The starting design was an antibody Fv that sat across a helical face and the neighbouring strands of its target, a HicB-like antitoxin domain-containing protein.

Target sequence: MQKYLVIFEKADNNYSAYSPDIPGCIATGTTRKEAEKNIKEAINLHLEGLTSDGLPAPEPSSSTEYIEV

Starting design: VH: QVQLVQSGAEVKKPGASVKVSCKASGYTSTGYLIHWVRQAPGQGLEWMGYISRYSGNTSYHQNFKDRVTMTRDTSISTAYMELSRLRSDDTAVYYCAREPHRYFTVQTFDIWGQGTTVTVSS VL: DIVMSQSPSSLSASVGDRVTITCKSSQSVPVIMLGINFLAWYQQKPGKSPKLLIYWASNRASGVPDRFSGSGSGTDFTLTISSLQPEDFATYYCQQGFNGYTFGQGTKLEIK

Structure prediction before any mutation:
């Protein structure tokens, strides 16, 4: 089981979500929970496409940190 | 080459239900969504919802949430849209359409079925 | 829902003309960090299914002629046909994918 970092971006009326380690894999939702559901679905769809093409899954390599200023 | 082939035209009375099928051919991956979009005579396109071929998860537009059910049968590469409690203003061409998620997210419909005409009349 | 407003509702033009169709969204919902706009354009000829022309506001779909181009961001988007051809007679729709999926009301293009 692989874990991918997901970044959520809140806009006025929506959320977007993406993984830095899976370029081009994006989702949106009207709530944080919906965006979370949708990015999980998008990641699975993306990985299924790679498997169908005989390509390896991307290696998770990103991390995040909050820096106090 | 991927095609989406839909079931034939339907004539229904108000209050009935209709179930339209959408069969995918030429592609075996489940890495896409099947959307349903309708078009009333002389009108524009109206998005109804989608189903994931991969997970079976659905998302329905608020206007149809109480009357629509989308399902799929992966063994025959077919998606279904059932609309209940039909009214005369449900008369339209119903399209299925593919949103691919293979390598990047586009949130657009790259392949469309030929459309299924549903006529609701007394 | 995000409302997509197209203008003009219809227009007539001659072969070789440059044609511009606009689409405005009721809300700006970009993926700000990625710079992506989930805005598409479709062409639909009478009795046929819609055909995807443009995705991500400005990217041409496979097989779409160079005369079709898209631009814009935020709430204002444009489809341009640089040199109109006889086969471009159709209705054109924009579609947003930021928040659900909605289509503009369409723009009917008639060739003189």
């Amino acid at each position: 089981m692989q874990k991918y970092l997901v970044i959520f971006e809140k806009a006025d009326n929506n959320y977007s979500a993406y993984s830095p380690d899976i370029p081009g894999c994006i989702a949106t939702g009207t709530t944080r929970k919906e965006a979370e559901k949708n990015i999980k679905e998008a990641i699975n769809l993306h990985l299924e496409g790679l498997t169908s093409d005989g390509l390896p899954a991307p290696e998770p390599s990103s991390s995040t940190e909050y820096i106090e200023v | 080459q991927v095609q989406l082939v839909q079931s034939g035209a339907e004539v229904k009375k108000p209050g009935a239900s209709v179930k339209v099928s959408c069969k995918a051919s030429g592609y075996t991956s489940t890495g896409y969504l099947i959307h349903w979009v309708r078009q009333a005579p002389g009108q524009g396109l109206e998005w109804m919802g989608y189903i994931s071929r991969y997970s079976g998860n659905t998302s329905y537009h608020q206007n149809f949430k109480d009357r629509v059910t989308m399902t799929r049968d992966t063994s025959i590469s077919t998606a279904y849209m059932e609309l209940s409690r039909l009214r005369s203003d449900d008369t339209a061409v119903y399209y299925c359409a593919r949103e691919p998620h293979r390598y990047f997210t586009v949130q657009t419909f790259d392949i469309w079925g030929q459309g299924t005409t549903v006529t609701v009349s007394s | 829902d995000i409302v997509m407003s197209q203008s003009p509702s219809s227009l007539s033009a001659s072969v070789g003309d440059r044609v511009t169709i606009t689409c405005k969204s009721s809300q700006s919902v970009p993926v700000i960090m990625l710079g992506i706009n989930f805005l598409a354009w479709y062409q639909q000829k009478p009795g046929k299914s819609p055909k995807l022309l443009i995705y991500w506001a400005s990217n041409r779909a496979s097989g779409v002629p160079d005369r079709f181009s898209g631009s814009g961001s935020g709430t204002d988007f444009t489809l341009t046909i640089s040199s109109l051809q006889p086969e471009d007679f159709a209705t054109y729709y924009c579609q947003q994918g930021f928040n659900g999926y909605t289509f503009g009301q369409g723009t009917k293009l008639e060739i003189k």

With each chain numbered sequentially, heavy-chain S52, S55 and N57 in CDR-H2 hydrogen-bonded to target E41, while heavy-chain L33, Y54 and H101 gathered around target L45 on the same helix. CDR-H3 also reached target D53 and G24. Light-chain CDR-L1 covered the target's strands at E9, Y18 and I26, and CDR-L3 met target N14 and T28. All structures and binding effects described here were computed, not measured.

The first candidate combined light-chain Q27N and N99L. Q27 had grazed target N13, and N99 had rested against target N14. With these mutations introduced, binding was predicted to stay about the same. N27 still grazed N13, and L99 extended to target G29 and T30, a small, exposed-looking patch that perhaps offered leucine little. The starting design remained the template, the best design so far and the basis for further mutations.

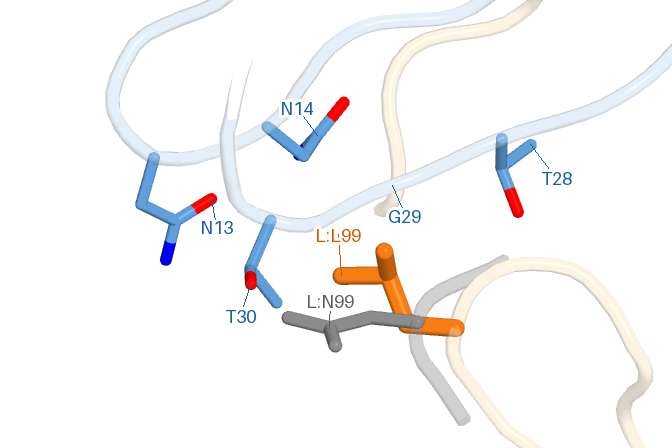
Light-chain N99L is shown with the old side chain in gray, the new one in orange, and target N13, N14, T28, G29 and T30 in blue. Throughout, dashed lines are the polar contacts of just the one model drawn; the text counts only contacts that most of the models share.

Light-chain P30I and M33G changed CDR-L1. P30 had made no lasting contact, whereas M33 lay against target E9 and Y18 and bonded to E9 through its backbone. The variant showed far better predicted binding and became the template. G33 kept the backbone bond, and light-chain V31 now met Y18. Removing the methionine may have let the loop settle closer, though replacing the proline could also have contributed.

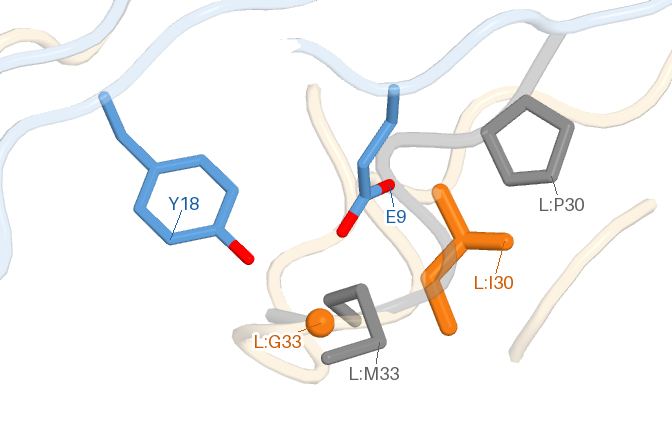
Light-chain M33G and P30I are shown with target E9 and Y18.

Heavy-chain S55K and T105S replaced a serine bonded to target E41 and a threonine bonded to target G24, I26 and H46. Modeling suggested that the binder retained its affinity. K55 and heavy-chain N57 let go of E41, and S105 lost H46 but still held the G24 and I26 backbone. New hydrogen bonds, including heavy-chain Y54 to target N44, may have compensated. The template was unchanged.

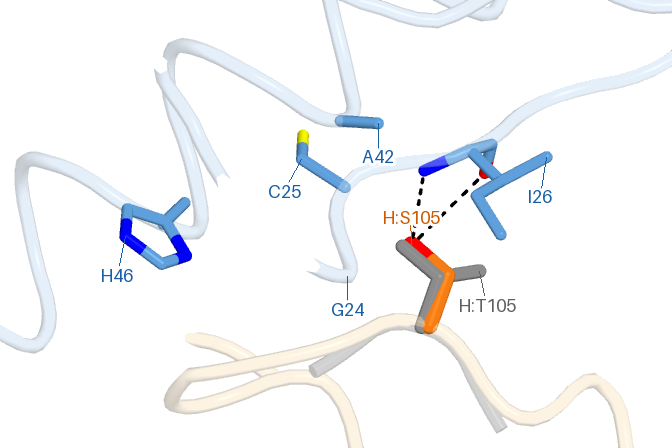
Heavy-chain T105S is shown with target G24, C25, I26, A42 and H46.

Heavy-chain Y54R came with light-chain G33R. The tyrosine had lain across target N44, L45 and E48, and the glycine backbone had bonded to target E9. With both arginines introduced, binding was predicted to weaken. R54 formed a salt bridge with E48 but left N44 and L45. R33 leaned on E9, while the loop lost its backbone bonds there and the contact between light-chain V31 and target Y18. Either disruption could explain the result, and neither mutation was kept.

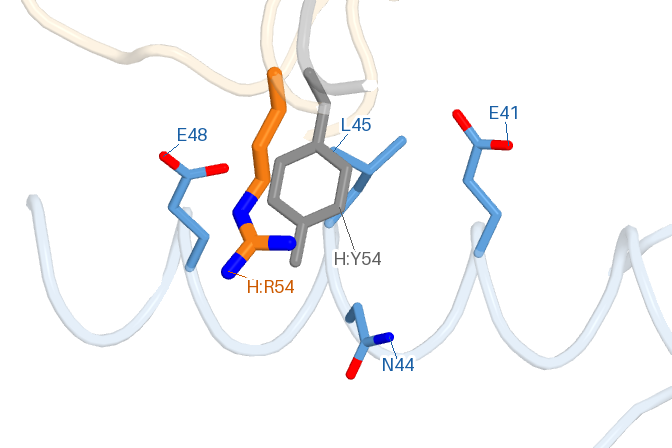
Heavy-chain Y54R is shown with target E41, N44, L45 and E48.

Heavy-chain T105Y replaced the threonine that met target G24, I26 and H46, and light-chain I32Y changed a residue whose backbone bonded to target E9. The variant showed essentially unchanged predicted binding, so the template stood. Y32 kept the bond, which needs no particular side chain. Y105 had no stable contact, suggesting that the threonine's bonds were dispensable.

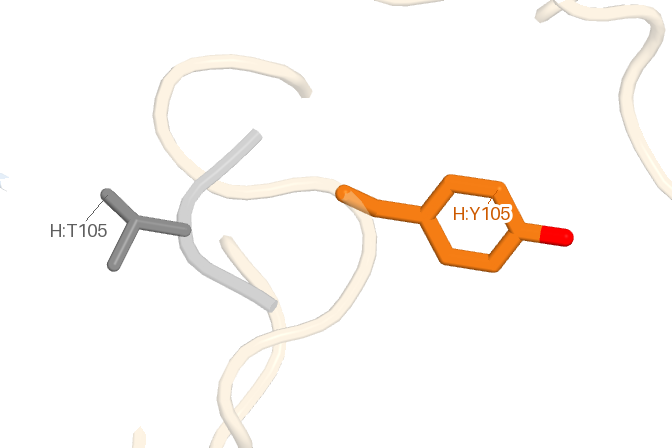
Heavy-chain T105Y is shown with the old binder overlaid on the new pose.

The next candidate paired heavy-chain F104S with light-chain I32Q. F104 had only brushed target P23, G24 and H46, and the I32 backbone had bonded to target E9. Modeling suggested that affinity was retained. S104 brushed G24 and Q32 preserved the bond, so neither hydrophobic side chain seemed to have contributed much. Neither mutation was carried forward.

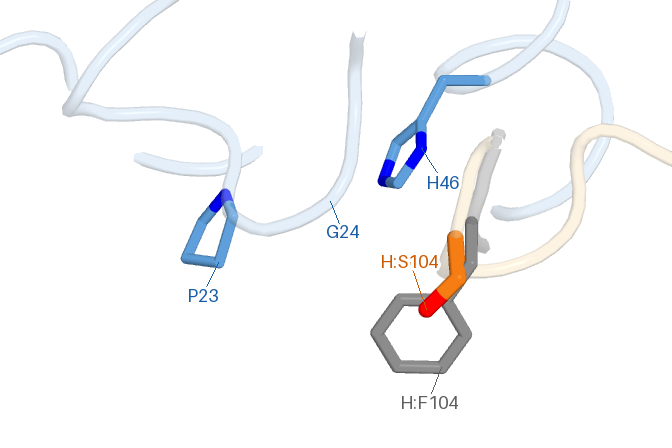
Heavy-chain F104S is shown with target P23, G24 and H46.

Light-chain L34I and F38L altered residues that both touched target I26, with L34 also against target Y18. With these mutations introduced, binding was predicted to improve, and the candidate became the template. Both replacements kept those partners, while light-chain F98 gained packing against target S16 and light-chain Q27 bonded to target N13. Reshaping the hydrophobic patch probably seated the light chain better, though the mutations were not tested separately.

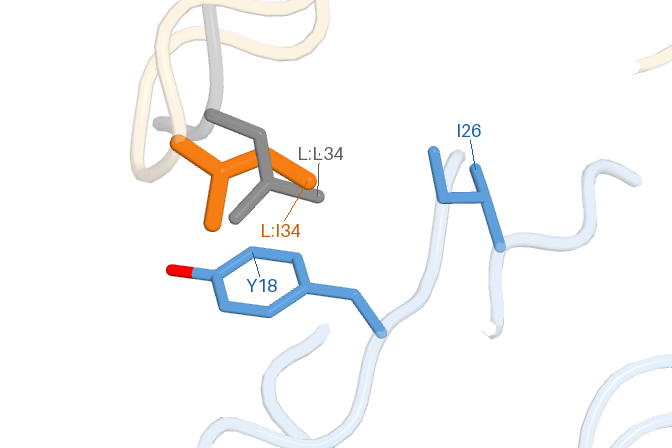
Light-chain L34I is shown with target Y18 and I26.

Heavy-chain S55N and Y103H changed the serine bonded to target E41 and a tyrosine that by then only skimmed target D53 and L55. The variant showed about the same predicted binding and was not adopted. N55 maintained the E41 bond, as an amide donor can, and H103 made no consistent contact. Apparently little of value had changed.

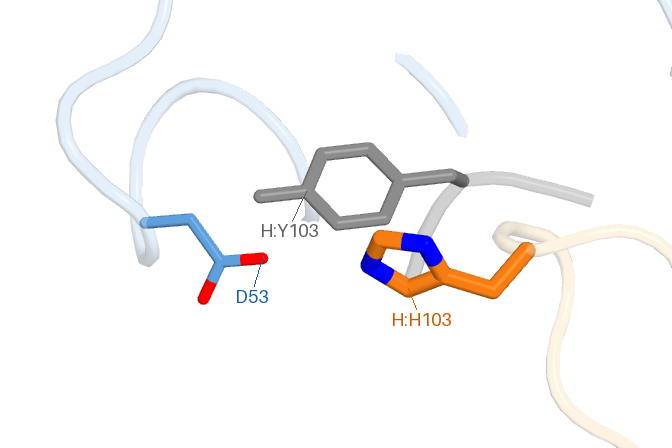
Heavy-chain Y103H is shown near target D53, with the old binder overlaid on the new pose.

Heavy-chain G31W and F104Q lay at the margin, where G31 grazed target L45 and F104 had no regular partner in this template. Modeling suggested that the binder kept its affinity. W31 found no stable contact and Q104 only brushed target G24 and H46, so the new side chains probably buried little surface. The template stayed as it was.

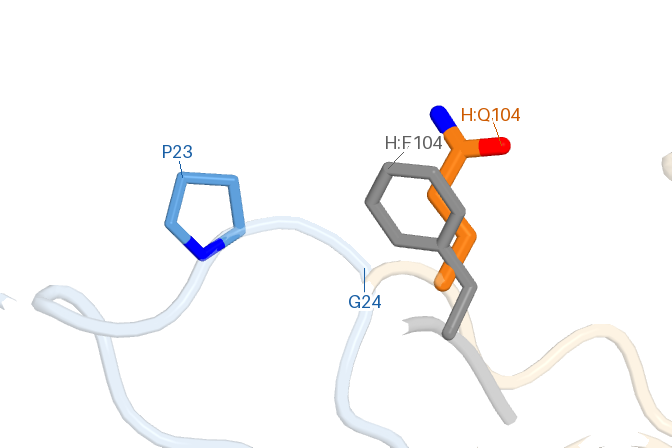
Heavy-chain F104Q is shown with target P23 and G24.

Light-chain I32L and I36Y replaced isoleucines that, respectively, bonded to target E9 through the backbone and rested on target I26. With this pair introduced, binding was expected to weaken, and the template was retained. Both contacts persisted, so they did not explain the loss. Since position 32 had tolerated tyrosine and glutamine, the bulkier ring at 36 was the likelier cause.

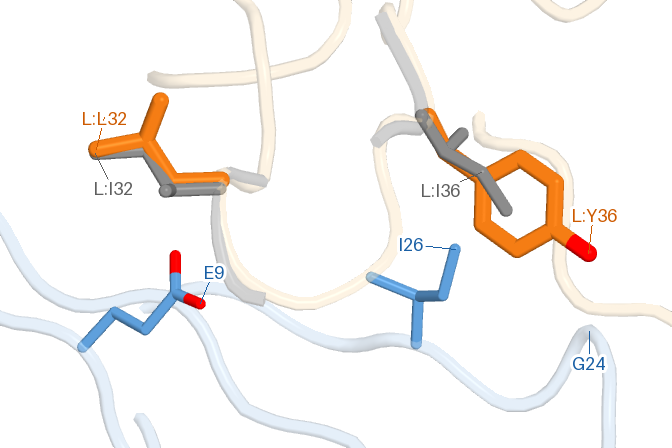
Light-chain I36Y and I32L are shown with target E9, G24 and I26.

Heavy-chain S52K and T105H replaced residues hydrogen-bonded to target E41 and the target G24 backbone, respectively. The variant showed roughly unchanged predicted binding and was set aside. K52 formed a salt bridge with E41 and bonded to target N38. Those gains were perhaps offset, since H105 disengaged, heavy-chain S55 lost E41, and light-chain F98 lost its bond to target T28.

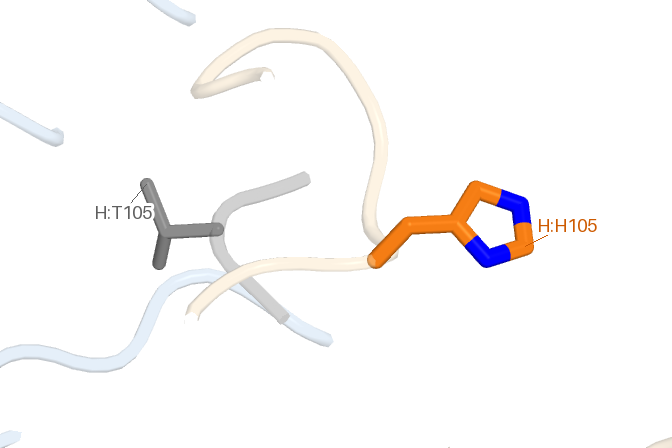
Heavy-chain T105H is shown with the old binder superimposed on the new pose.

Heavy-chain R102M was paired with light-chain G33Q. R102 had formed a salt bridge with target D53, and G33 a backbone bond with target E9. Modeling suggested that the binder lost affinity, and the pair was dropped. M102 lay against target G49 and L50 but could not pair with the aspartate's charge. Q33 kept the bond and met target E9 and Y18 as methionine had, while light-chain V31 again lost Y18. Both changes plausibly carried a cost.

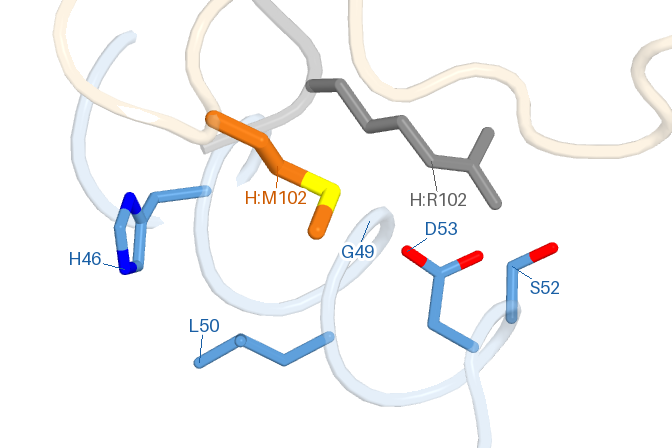
Heavy-chain R102M is shown with target H46, G49, L50, S52 and D53.

Heavy-chain H101V and light-chain V31L changed a histidine against target L45 and a valine against target S16 and Y18. With these mutations introduced, binding was predicted to weaken, so the template stood. V101 still met L45, and L31 added target I26 to the valine's partners. The contacts gave no clear explanation, although a poorer shape fit at either site was possible.

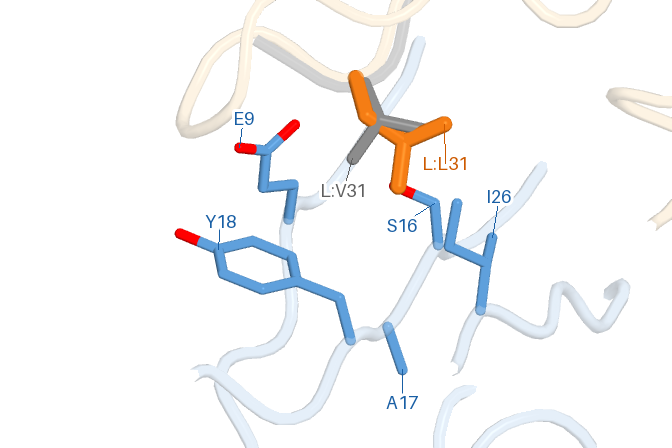
Light-chain V31L is shown with target E9, S16, A17, Y18 and I26.

Heavy-chain S52Y accompanied light-chain I32V. S52 had bonded to target E41, and the I32 backbone to target E9. The variant showed poorer predicted binding and was not kept. V32 held its bond, but Y52 traded its own for packing against target E41 and L45, and heavy-chain Y54 lost target N44 and L45. The new ring probably crowded its neighbour without offering the charge pairing that lysine had.

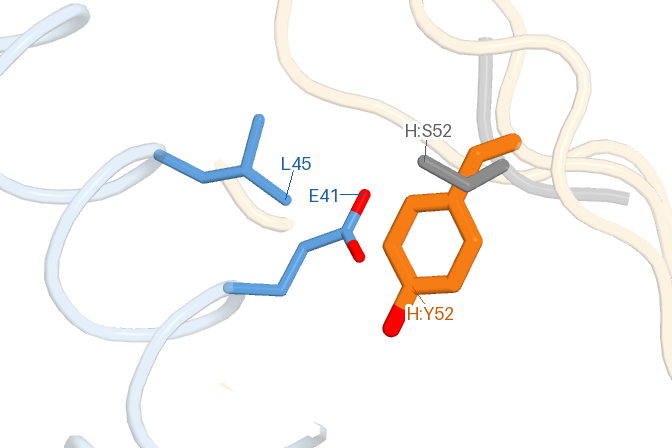
Heavy-chain S52Y is shown with target E41 and L45.

Heavy-chain T105E and light-chain W56L both involved target G24, where the threonine bonded to the backbone and the tryptophan lay alongside. Modeling suggested that the binder gained affinity, and this candidate became the template. Neither new side chain held a steady contact, but heavy-chain H101 now packed against target H46. CDR-H3 may have resettled against the helix, though neither mutation could be credited alone.

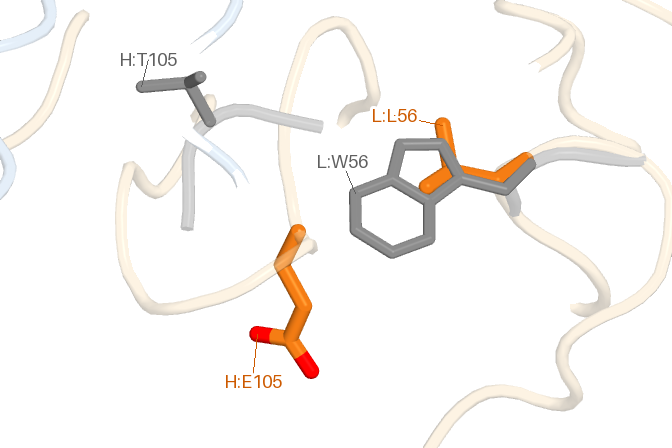
Heavy-chain T105E and light-chain W56L are shown with the old binder overlaid on the new pose.

Heavy-chain T30A and Y54F changed a threonine that skimmed target L45 and E48 and the tyrosine spanning target N44, L45 and E48. With both introduced, binding was predicted to stay about the same, leaving the template in place. A30 rested on E48, and F54 kept the tyrosine's partners, suggesting that the ring mattered more than its hydroxyl.

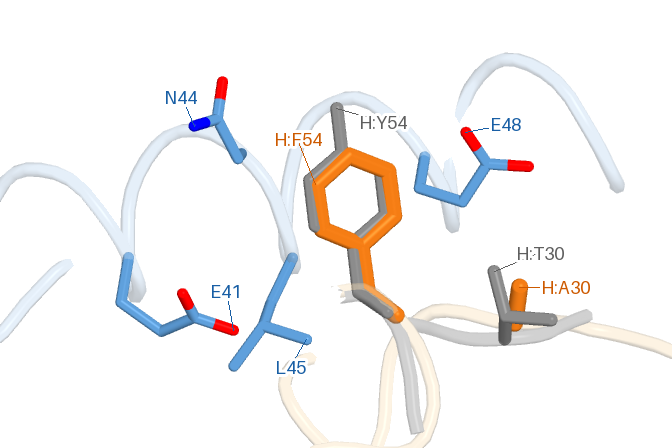
Heavy-chain Y54F and T30A are shown with target E41, N44, L45 and E48.

The best design overall carried heavy-chain T105E and light-chain P30I, M33G, L34I, F38L and W56L. It was predicted to bind far better than the start, with a confidently modeled interface.

Final design: VH: QVQLVQSGAEVKKPGASVKVSCKASGYTSTGYLIHWVRQAPGQGLEWMGYISRYSGNTSYHQNFKDRVTMTRDTSISTAYMELSRLRSDDTAVYYCAREPHRYFEVQTFDIWGQGTTVTVSS VL: DIVMSQSPSSLSASVGDRVTITCKSSQSVIVIGIGINLLAWYQQKPGKSPKLLIYLASNRASGVPDRFSGSGSGTDFTLTISSLQPEDFATYYCQQGFNGYTFGQGTKLEIK

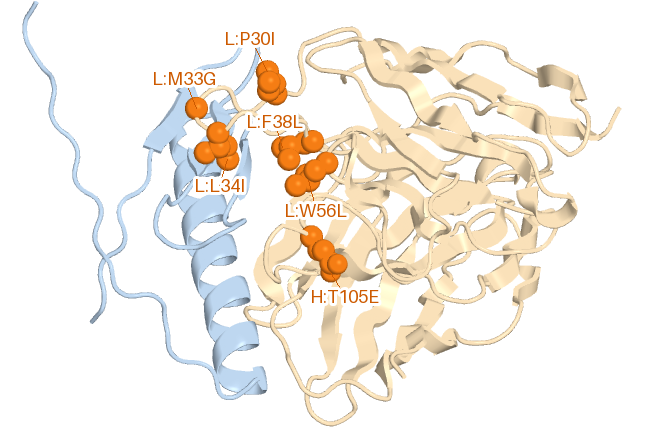
The final complex is shown with the target in pale blue, the binder in pale orange, and side chains that differ from the start as orange spheres.

On this target's strands, the predictions favored a close-fitting, aliphatic CDR-L1: light-chain V31, I34, I36 and L38 over target S16, Y18 and I26. The backbone at light-chain 32 and 33 held target E9, with glycine preferred at 33, and light-chain F98 anchored the region around target N14 and T28. On the helix, they favored hydrogen-bond donors at heavy-chain 52, 55 and 57 facing target E41, an aromatic ring at heavy-chain 54 over target L45, heavy-chain H101 against target L45 and H46, and heavy-chain R102 paired with target D53. Heavy-chain 55 and 103 to 105 tolerated varied side chains.

The predictions most consistently disfavored long side chains at light-chain 33. Candidates with added bulk at light-chain 31 or 36, or with heavy-chain S52Y, Y54R, H101V or R102M, also fared worse. Because mutations always came in pairs, each of these single-position preferences remained an inference.